Mutations in a minibinder against an ester cyclase

The target is an ester cyclase from the Terrabacteria group, possibly a single domain of it.

Target sequence: MTPMLGLEENKELIRRYTHAVFDEGDVDAVDRYLAPDFFNHVTGRSGTEDFKRLAASLRVAPGSANVIDLLIAESDLVVALMTISRTLHEELRAFGFVVPAHGQSYTVTHVHIYRIRDGKIREHWAVRDDLSMLRQLGVIG

Starting binder sequence: MEFDPDNLFFDPEKIRYVLEEVEKNSSGNSIEELIDFFQAIRRSQGREIVRQNREKYREKGEELTADAFEGFDDFFAGVTKEELKELLK

Predicted starting complex, target first:
């Protein structure tokens, strides 16, 4: 049984992973942090290849920020409460909406949940404030 | 304090409160138990996003078609393809 020290190690793994992949845009770091059989509950897809493509599409760009506001670890799970900022530099197609890029920005809250085993991320859940994003971008009321 | 089950919208202040209560071990809930709650919020948002897209097309007087939903990621929104079709009837 892993002692309380393991919970802090799991939090640190998520900090490093978030920084490498989303702050620095090191998409190949996905292979170092995620298990080969990783399952993403957001997309319903397994493996790291689909996730690397998703991570690359979120391309690090001026105006991007991924701030961890709170990390909670329990058993083999970590929850990250995050503030996410993005600036549109190219057209965004999302949820059937098409948003032209004019350098506009949005800032929203995300919750990300990770299951960690053997030092690797094995599962991911998320909920994002997508309605707030769409409202800030002016595509819904 | 518990979330109102009839208020499934994303509320950052309430979410932070719930997470802090789990961290304190004061609510009796665990992270595992909250996954379903967070997924319910996600699905509620997905349904509203579909409705907002439908209202936009209805405002323009255009007939809804399969092409109108190009780029809609039903999995990201937390709705099934069957649910999407039903909401758009």
């Amino acid at each position: 049984m892993t002692p309380m020290l393991g919970l802090e190690e799991n939090k640190e793994l998520i900090r490093r992973y978030t920084h490498a992949v989303f702050d620095e845009g090191d998409v190949d770091a996905v292979d170092r942090y995620l298990a080969p059989d990783f399952f993403n509950h957001v997309t319903g897809r397994s493996g790291t290849e689909d996730f690397k493509r998703l991570a690359a599409s979120l391309r690090v760009a001026p105006g991007s920020a991924n701030v961890i506001d709170l990390l909670i670890a329990e058993s083999d799970l970590v929850v990250a409460l995050m503030t996410i900022s993005r600036t549109l530099h190219e057209e965004l197609r999302a949820f059937g909406f098409v948003v032209p890029a004019h350098g506009q920005s949005y800032t929203v809250t995300h919750v990300h949940i990770y299951r960690i085993r053997d030092g690797k991320i094995r599962e991911h859940w998320a909920v994002r404030d997508d309605l707030s994003m769409l409202r800030q971008l002016g595509v819904i009321g | 304090m518990e979330f109102d089950p009839d208020n499934l919208f994303f509320d950052p202040e309430k979410i932070r409160y719930v997470l802090e209560e789990v961290e304190k071990n004061s609510s009796g809930n665990s992270i595992e138990e909250l996954i379903d709650f967070f997924q319910a919020i996600r699905r509620s948002q997905g349904r509203e996003i579909v409705r907002q897209n439908r209202e936009k097309y209805r405002e323009k007087g255009e007939e809804l078609t399969a092409d109108a939903f190009e780029g809609f990621d039903d999995f990201f929104a937390g709705v099934t393809k069957e649910e999407l079709k039903e909401l758009l009837k």

All structures and binding effects described here are computed predictions, not measurements.

1. The first mutant has glutamine in place of the binder's Glu48, a helix 2 residue that packs against the target's Leu131. It ranks about level with the starting design, which is kept. Gln48 only grazes Leu131, so the negative charge here seems to matter little.

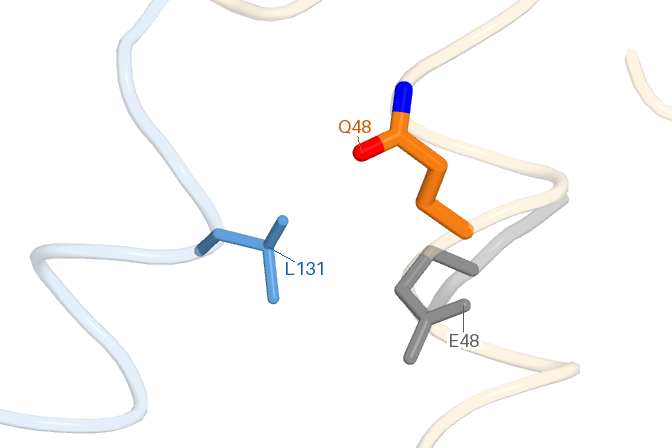
Glutamine in place of Glu48 beside the target's Leu131, with the old side chain gray, the new one orange and target residues blue. Dashes in these pictures mark polar contacts in a single prediction; the text follows the consensus of the predictions, so the two can differ.

2. Serine goes in place of Glu48, aspartate in place of Asn53, tryptophan in place of Glu70 and valine in place of Ala77. Glu48 touches the target's Leu131 and Asn53 its Phe97; the others have no steady contact. The rank hardly moves, and the starting design stays. Ser48 still reaches Leu131 and Trp70 barely meets the target. Asp53 loses Phe97 while Val77 finds Phe95, changes that may offset each other.

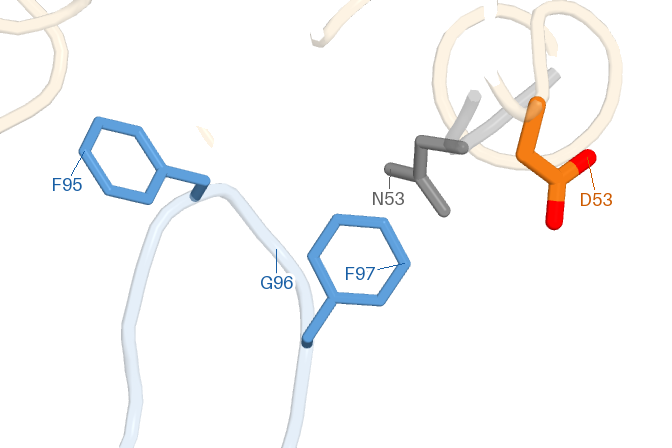
Aspartate in place of Asn53, with the target's Phe95, Gly96 and Phe97.

3. Proline is tried in place of Ile31, which lies in helix 2 against the target's Ile72, Ala73, Glu74, Leu77 and Val79 and makes a backbone hydrogen bond to Glu74. The mutant ranks about the same and is set aside. Pro31 holds only Leu77, and the binder's Glu32 loses its salt bridge to Arg115. New contacts with the target's Ala94 and Gly96 may compensate.

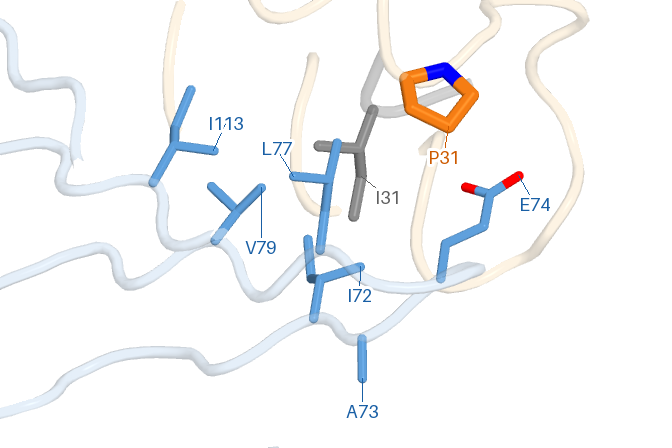
Proline in place of Ile31, with the target's Ile72, Ala73, Glu74, Leu77 and Val79.

4. This mutant has leucine in place of Phe10, isoleucine in place of both Glu32 and Phe72, and phenylalanine in place of Ile49. On the target, Phe10 covers Thr109 and Val127 to Asp129, Glu32 touches Leu77 and pairs with Arg115, Phe72 touches Phe95, and Ile49 meets Phe95, Leu131 and Leu134. It ranks lower and is dropped. Leu10 keeps only Val127 and Asp129, the salt bridge goes, and neither Phe49 nor the binder's Ile72 holds Phe95. Any of these losses could outweigh Phe49's new packing on Phe97 and Ile140.

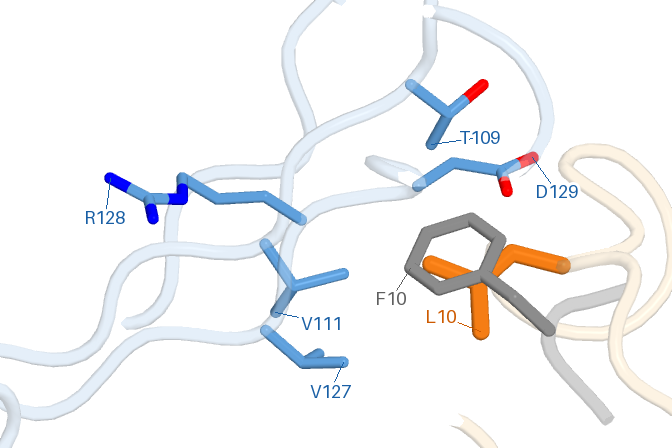
Leucine in place of Phe10, with the target's Thr109, Val127, Arg128 and Asp129.

5. Glutamate in place of Phe10 comes with asparagine in place of Leu19 and tyrosine in place of both Phe38 and the contact-free Glu70. Phe10 lies by the target's Val127, Leu19 in helix 1 against Ile72, Val79 and Leu81, and Phe38 in helix 2 against Val111, Ile113 and Val127. The combination ranks lower and is discarded. Glu10 leaves the surface as the binder's Phe9 moves in, Tyr38 loses Ile113, and Asn19 only brushes its neighbors. A polar amide probably suits that hydrophobic patch poorly, though it is not tested alone.

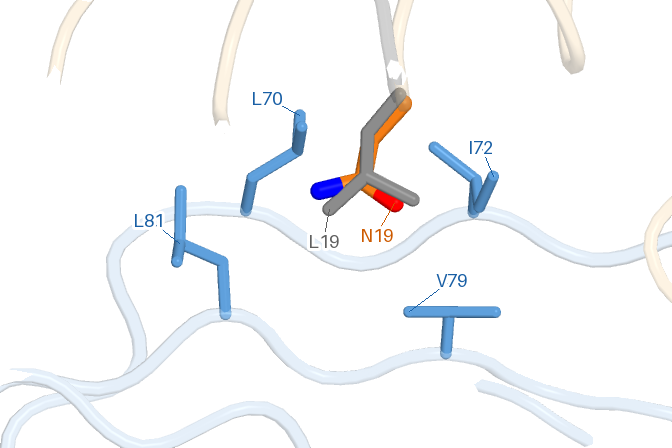
Asparagine in place of Leu19, with the target's Leu70, Ile72, Val79 and Leu81.

6. Here the binder has arginine in place of Phe10, threonine in place of Phe38, glycine in place of Lys56 and glutamine in place of Phe75. Phe10 and Phe38 flank the target's Val127, Lys56 rests on Phe97, and Phe75 grazes Val42. With the rank essentially unchanged, the starting design remains. Arg10 and Gly56 make no steady contact, and Thr38 keeps only Val127. The binder's Phe9 takes over much of Phe10's site and Gln75 reaches Thr43 and Leu54, which may cushion the losses.

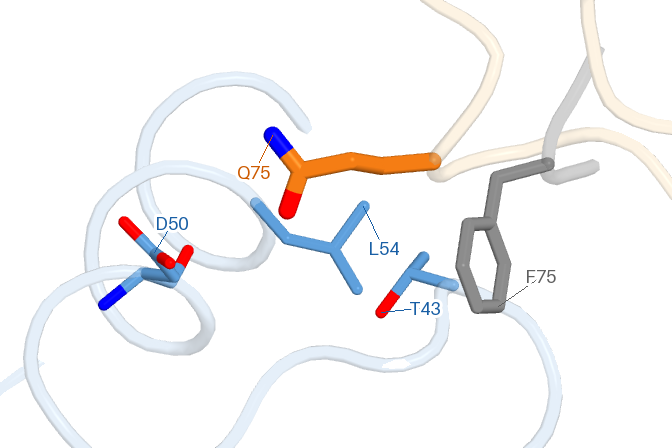
Glutamine in place of Phe75, with the target's Thr43, Asp50 and Leu54 and the old binder overlaid on the new pose.

7. The next mutation is tyrosine in place of Ile41, a helix 2 residue packed against the target's Val127. This mutant ranks higher and becomes the best design so far. Tyr41 touches the same valine. Elsewhere the binder's Leu8 reaches Leu131, and its Arg16 meets Leu70 and hydrogen-bonds to the backbone of Asp69, while Phe38 loses Ile113 and Arg42 loses Val127. The larger ring may seat the binder slightly differently; its own contact does not explain the gain.

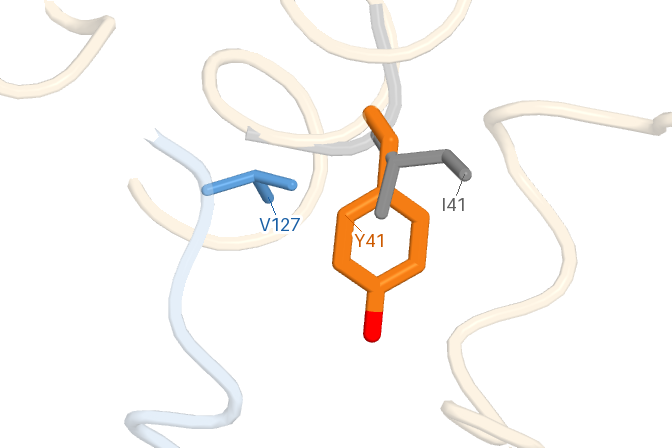
Tyrosine in place of Ile41, beside the target's Val127.

8. Glutamine goes in place of the binder's loop residue Phe72, which now rests on the target's Arg93. It ranks alongside the best design so far and is not adopted. Gln72 hydrogen-bonds to the backbone of the target's Gly96, apparently an even trade for the aromatic packing.

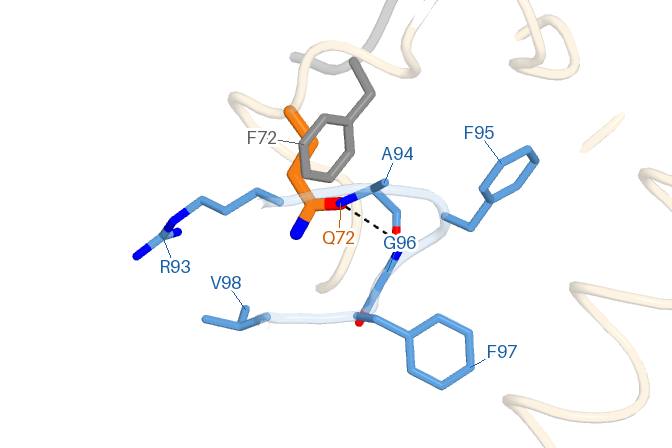
Glutamine in place of Phe72, with the target's Arg93, Ala94, Phe95 and Gly96.

9. Glutamine in place of Phe72, again at the target's Arg93, is joined in helix 3 by glutamate in place of Asp74, tyrosine in place of Phe75 and isoleucine in place of Phe76. Asp74 pairs with the target's Arg128, and Phe75 and Phe76 have no steady contact. The mutant ranks higher, and all four mutations enter the best design so far. Glu74 preserves the salt bridge. Gln72 packs on Arg93 and Ala94 and bonds to the backbone of Phe95 and Gly96, while Tyr75 covers Ala94 and Phe95 and Ile76 also meets Phe95. Since Gln72 alone makes no difference, the gain likely needs the helix 3 changes, which help enclose Phe95.

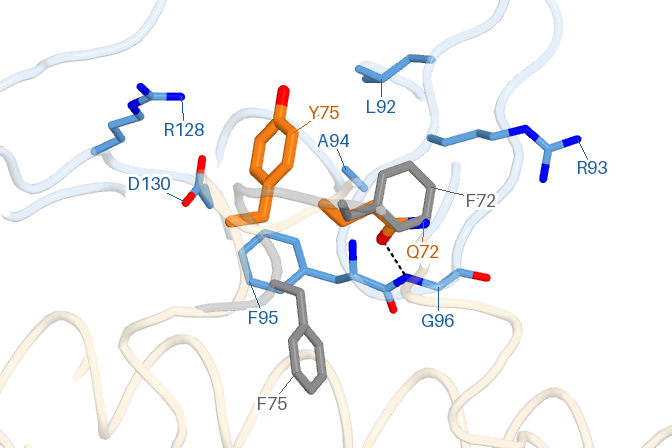
Tyrosine in place of Phe75 and glutamine in place of Phe72, with the target's Arg93 to Gly96 and Arg128.

10. This mutant carries alanine in place of Leu8, serine in place of Asn25, isoleucine in place of Phe38 and threonine in place of Gly46. Leu8 touches the target's Leu131 and Phe38 its Val111 and Val127; Asn25 and Gly46 skim its Glu74 and Phe95, respectively. The rank holds steady, and nothing is carried forward. Ala8 and Ser25 lose contact, Ile38 shifts toward Ile113, Trp125 and Ala126, and Thr46 packs on Phe95. Gains and losses seem to balance.

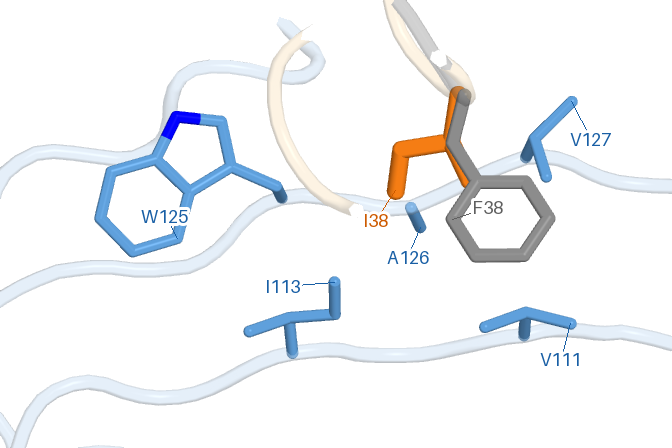
Isoleucine in place of Phe38, with the target's Val111, Ile113 and Trp125 to Val127.

11. Valine goes in place of both Leu19 and Leu64, histidine in place of Gln45 and leucine in place of Ile76. Leu19 packs on the target's Leu70, Ile72 and Val79, and Gln45 hydrogen-bonds to the backbone of Arg128, Asp130 and Leu131. Leu64 grazes Gly96, and Ile76 touches Phe95. The result ranks lower and is not kept. His45 retains the hydrogen bonds, but Val19 slips to Leu81 and Val111, Leu76 barely reaches Phe95, and the binder's Phe10 loses Thr109 and Val127. Poorer hydrophobic fit is a plausible cause.

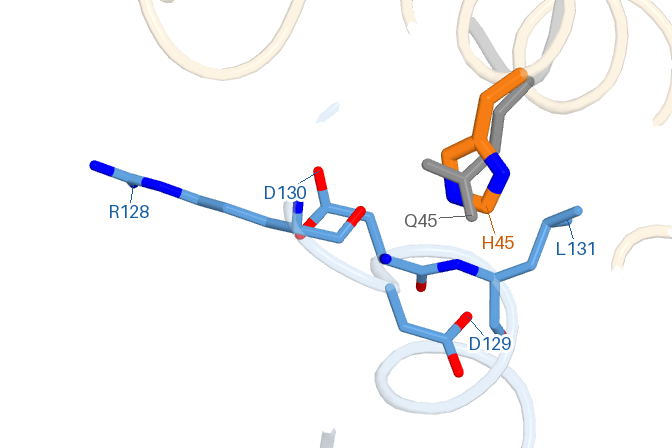
Histidine in place of Gln45, with the target's Arg128 to Leu131.

12. The binder takes valine in place of Phe10, leucine in place of Ile35 and asparagine in place of both Gln45 and Ile49. On the target, Phe10 covers Thr109, Val127 and Asp129, and Ile35 covers Leu77, Ile113 and Trp125. Gln45 bonds to the backbone around Asp130, and Ile49 sits among Phe95, Phe97, Asp130, Leu131 and Leu134. This mutant ranks far lower and is dropped. Val10 loses contact, Leu35 loses Leu77, and Asn49 keeps only Phe95 and Leu131. Asn45 makes none of the hydrogen bonds, probably because it is too short. Weakening neighboring polar and hydrophobic anchors together may account for the large fall.

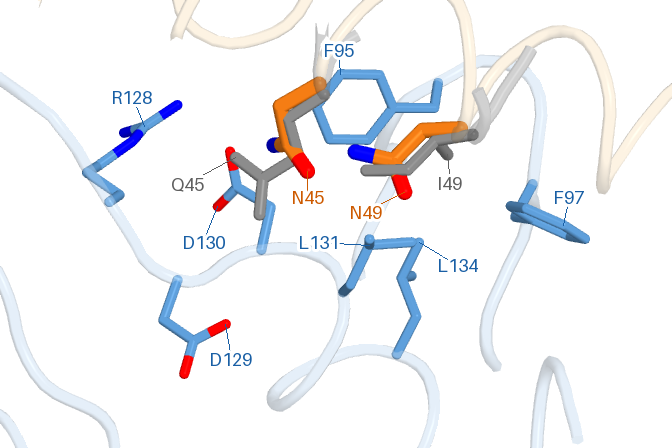
Asparagine in place of Ile49 and Gln45, with the target's Phe95, Phe97, Arg128 to Leu131 and Leu134.

13. Isoleucine in place of Phe38, which packs on the target's Val111 and Val127, is now tried alone. It ranks lower, so phenylalanine stays. Ile38 again touches Ile113 and Trp125 to Val127 but misses Val111. Touching more residues need not mean a better fit: the flat ring may fill this site better, and the other mutations in mutant 10 may have masked the cost.

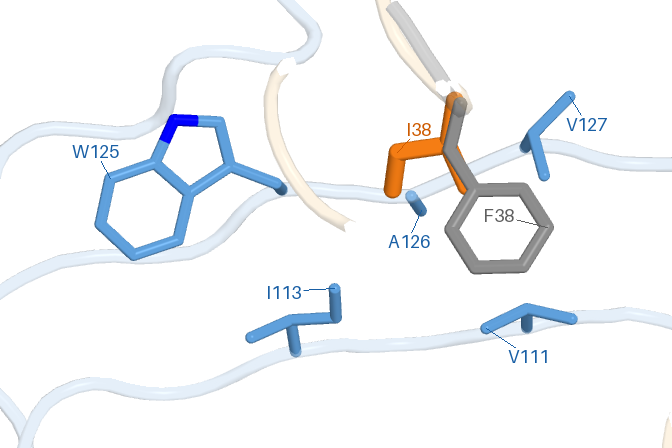
Isoleucine alone in place of Phe38, with the target's Val111, Ile113 and Trp125 to Val127.

14. Aspartate goes in place of Pro12, which lies in helix 1 against the target's Thr109. The mutant ranks lower and is set aside. Asp12 gains a hydrogen bond to Thr109 but sits close to the target's Asp129, and the binder's Ile15 loses Val111. Repulsion between the carboxylates probably outweighs the new bond.

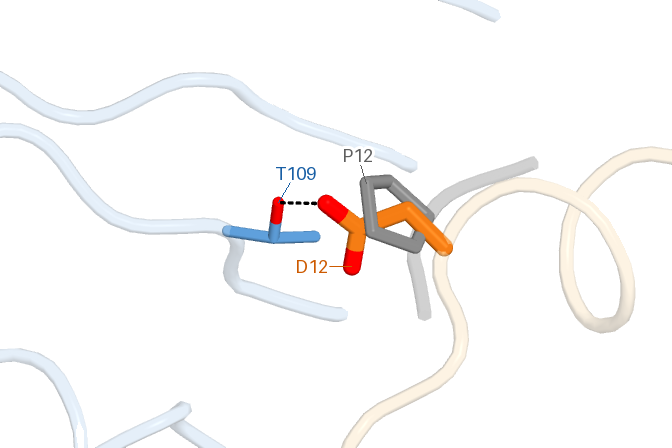
Aspartate in place of Pro12, beside the target's Thr109.

15. Valine is put in place of Leu8, a loop residue touching the target's Leu131. The rank barely changes, and leucine is retained. Val8 makes the same contact, so a smaller hydrophobic side chain appears sufficient.

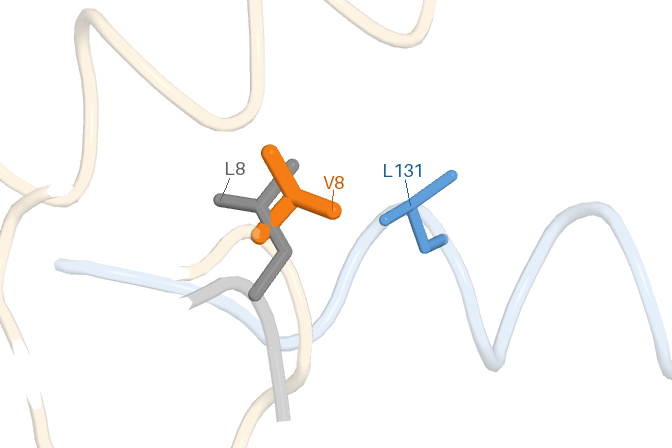
Valine in place of Leu8, beside the target's Leu131.

16. This mutant has methionine in place of Ser30, leucine in place of Arg42, lysine in place of Asp73 and glutamine in place of Glu74. Ser30 skims the target's Glu74, and Arg42 hydrogen-bonds to the backbone of its Val42. The binder's Asp73 and Glu74 pair with the target's Arg45 and Arg128. It ranks lower and goes no further. Met30 gains a backbone hydrogen bond, but Leu42 trades its bond for packing on Val127. Helix 3 shifts, with Lys73 pairing with Glu90 and Gln74 lying on Ala94 and Phe95. These contacts apparently fail to make up for the lost ones, including the arginine salt bridges.

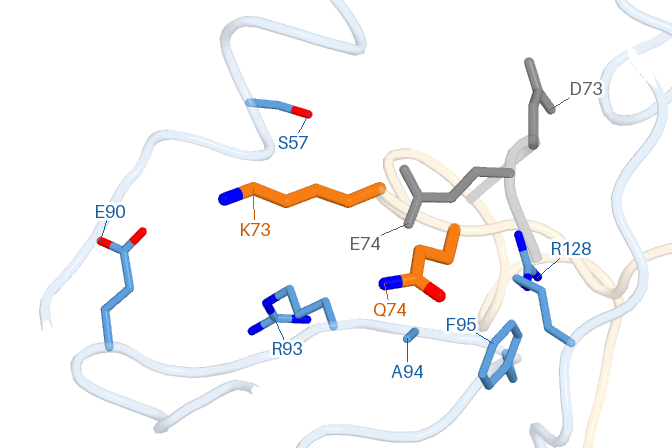
Glutamine in place of Glu74 and lysine in place of Asp73, with the target's Glu90, Arg93 to Phe95 and Arg128 and the old binder overlaid on the new pose.

17. Aspartate goes in place of Glu20, which touches the target's Leu70 from helix 1. The mutant ranks level with the best design so far, which stands. The shorter Asp20 hardly reaches Leu70, suggesting that this contact contributes little.

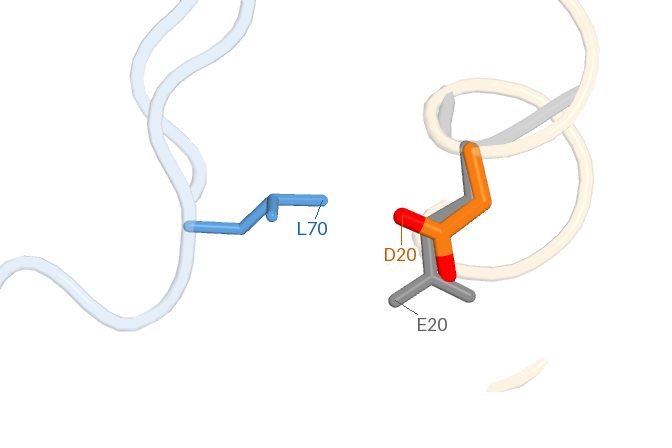
Aspartate in place of Glu20, beside the target's Leu70.

18. Tyrosine is tried in place of Asn53, a helix 2 residue that packs on the target's Phe97 and now hydrogen-bonds to the backbone of Phe95 and Gly96. This ranks lower, and asparagine is kept. Tyr53 touches Phe97 and Val139 but makes neither bond. The binder's Ile49 also loses Phe95, Gln72 its bond to Gly96, and Glu74 its salt bridge. The bulky ring likely disturbs the fit around this target loop.

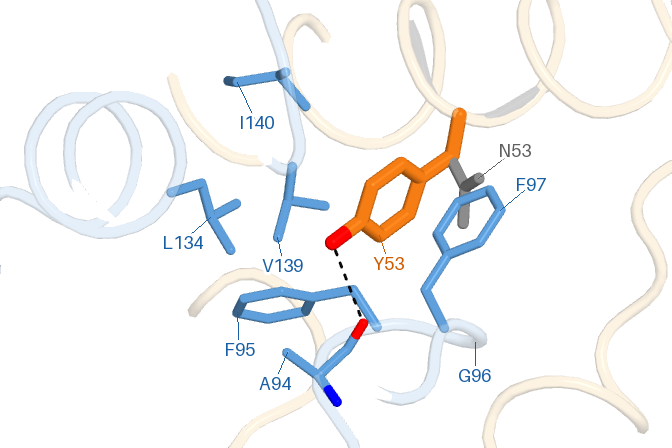
Tyrosine in place of Asn53, with the target's Phe95, Gly96, Phe97 and Val139.

19. Leucine goes in place of Glu32, tyrosine in place of both Ile35 and Asp73, and aspartate in place of Tyr75. Glu32 and Asp73 pair with the target's Arg115 and Arg45, Ile35 packs on Leu77, Ile113 and Trp125, and Tyr75 on Ala94 and Phe95. The mutant ranks far lower and is discarded. Leu32 adds Trp125, Tyr35 swaps Leu77 for Val127, and Tyr73 has no steady contact. Asp75 leaves Phe95 to pair with Arg128, which the binder's Arg42 also approaches. Lost salt bridges, lost packing and that repulsion may all contribute.

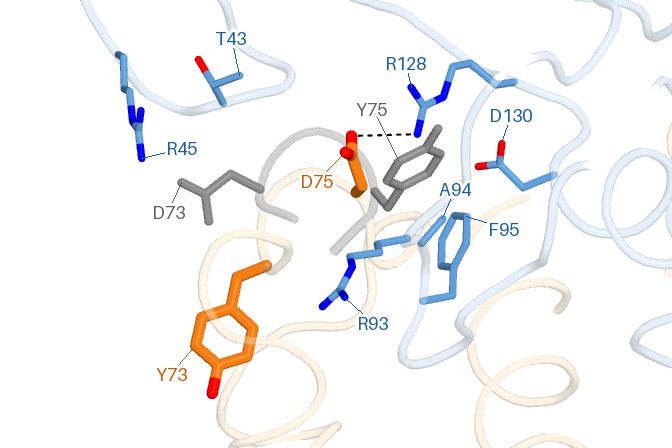
Aspartate in place of Tyr75 and tyrosine in place of Asp73, with the target's Arg45, Ala94, Phe95 and Arg128.

The best design overall is mutant 9, with Tyr41, Gln72, Glu74, Tyr75 and Ile76. It ranks higher than the starting design, and its interface is predicted with confidence.

Final binder sequence: MEFDPDNLFFDPEKIRYVLEEVEKNSSGNSIEELIDFFQAYRRSQGREIVRQNREKYREKGEELTADAFEGQDEYIAGVTKEELKELLK

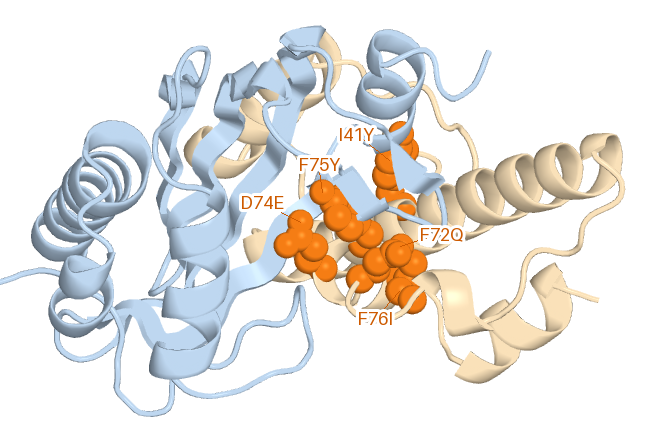
The final complex, with the target pale blue, the binder pale orange and side chains that differ from the start as orange spheres.

The predictions favor a binder that covers the target's hydrophobic strands, from Leu70 to Leu81 and Val111 to Val127, with nonpolar side chains such as Leu19, Ile35 and Phe38, and with tyrosine over isoleucine at position 41. Around the target's Phe95, Phe97 and Leu131, they favor packing from Ile49, Tyr75 and Ile76, plus side chains that can hydrogen-bond to exposed backbone, as Gln45, Asn53 and Gln72 do. Acidic residues at binder positions 32, 73 and 74 suit the target's Arg115, Arg45 and Arg128. Many of these preferences rest on grouped mutations and are therefore tentative, while binder positions 8, 20, 31 and 48 appear tolerant.

The single mutations argue against an acid at binder position 12 near the target's Asp129, isoleucine at 38 and a bulky ring at 53. Less directly, the predictions disfavor small polar residues at 19 and 49, a shorter side chain at 45, and giving up several salt bridges at once.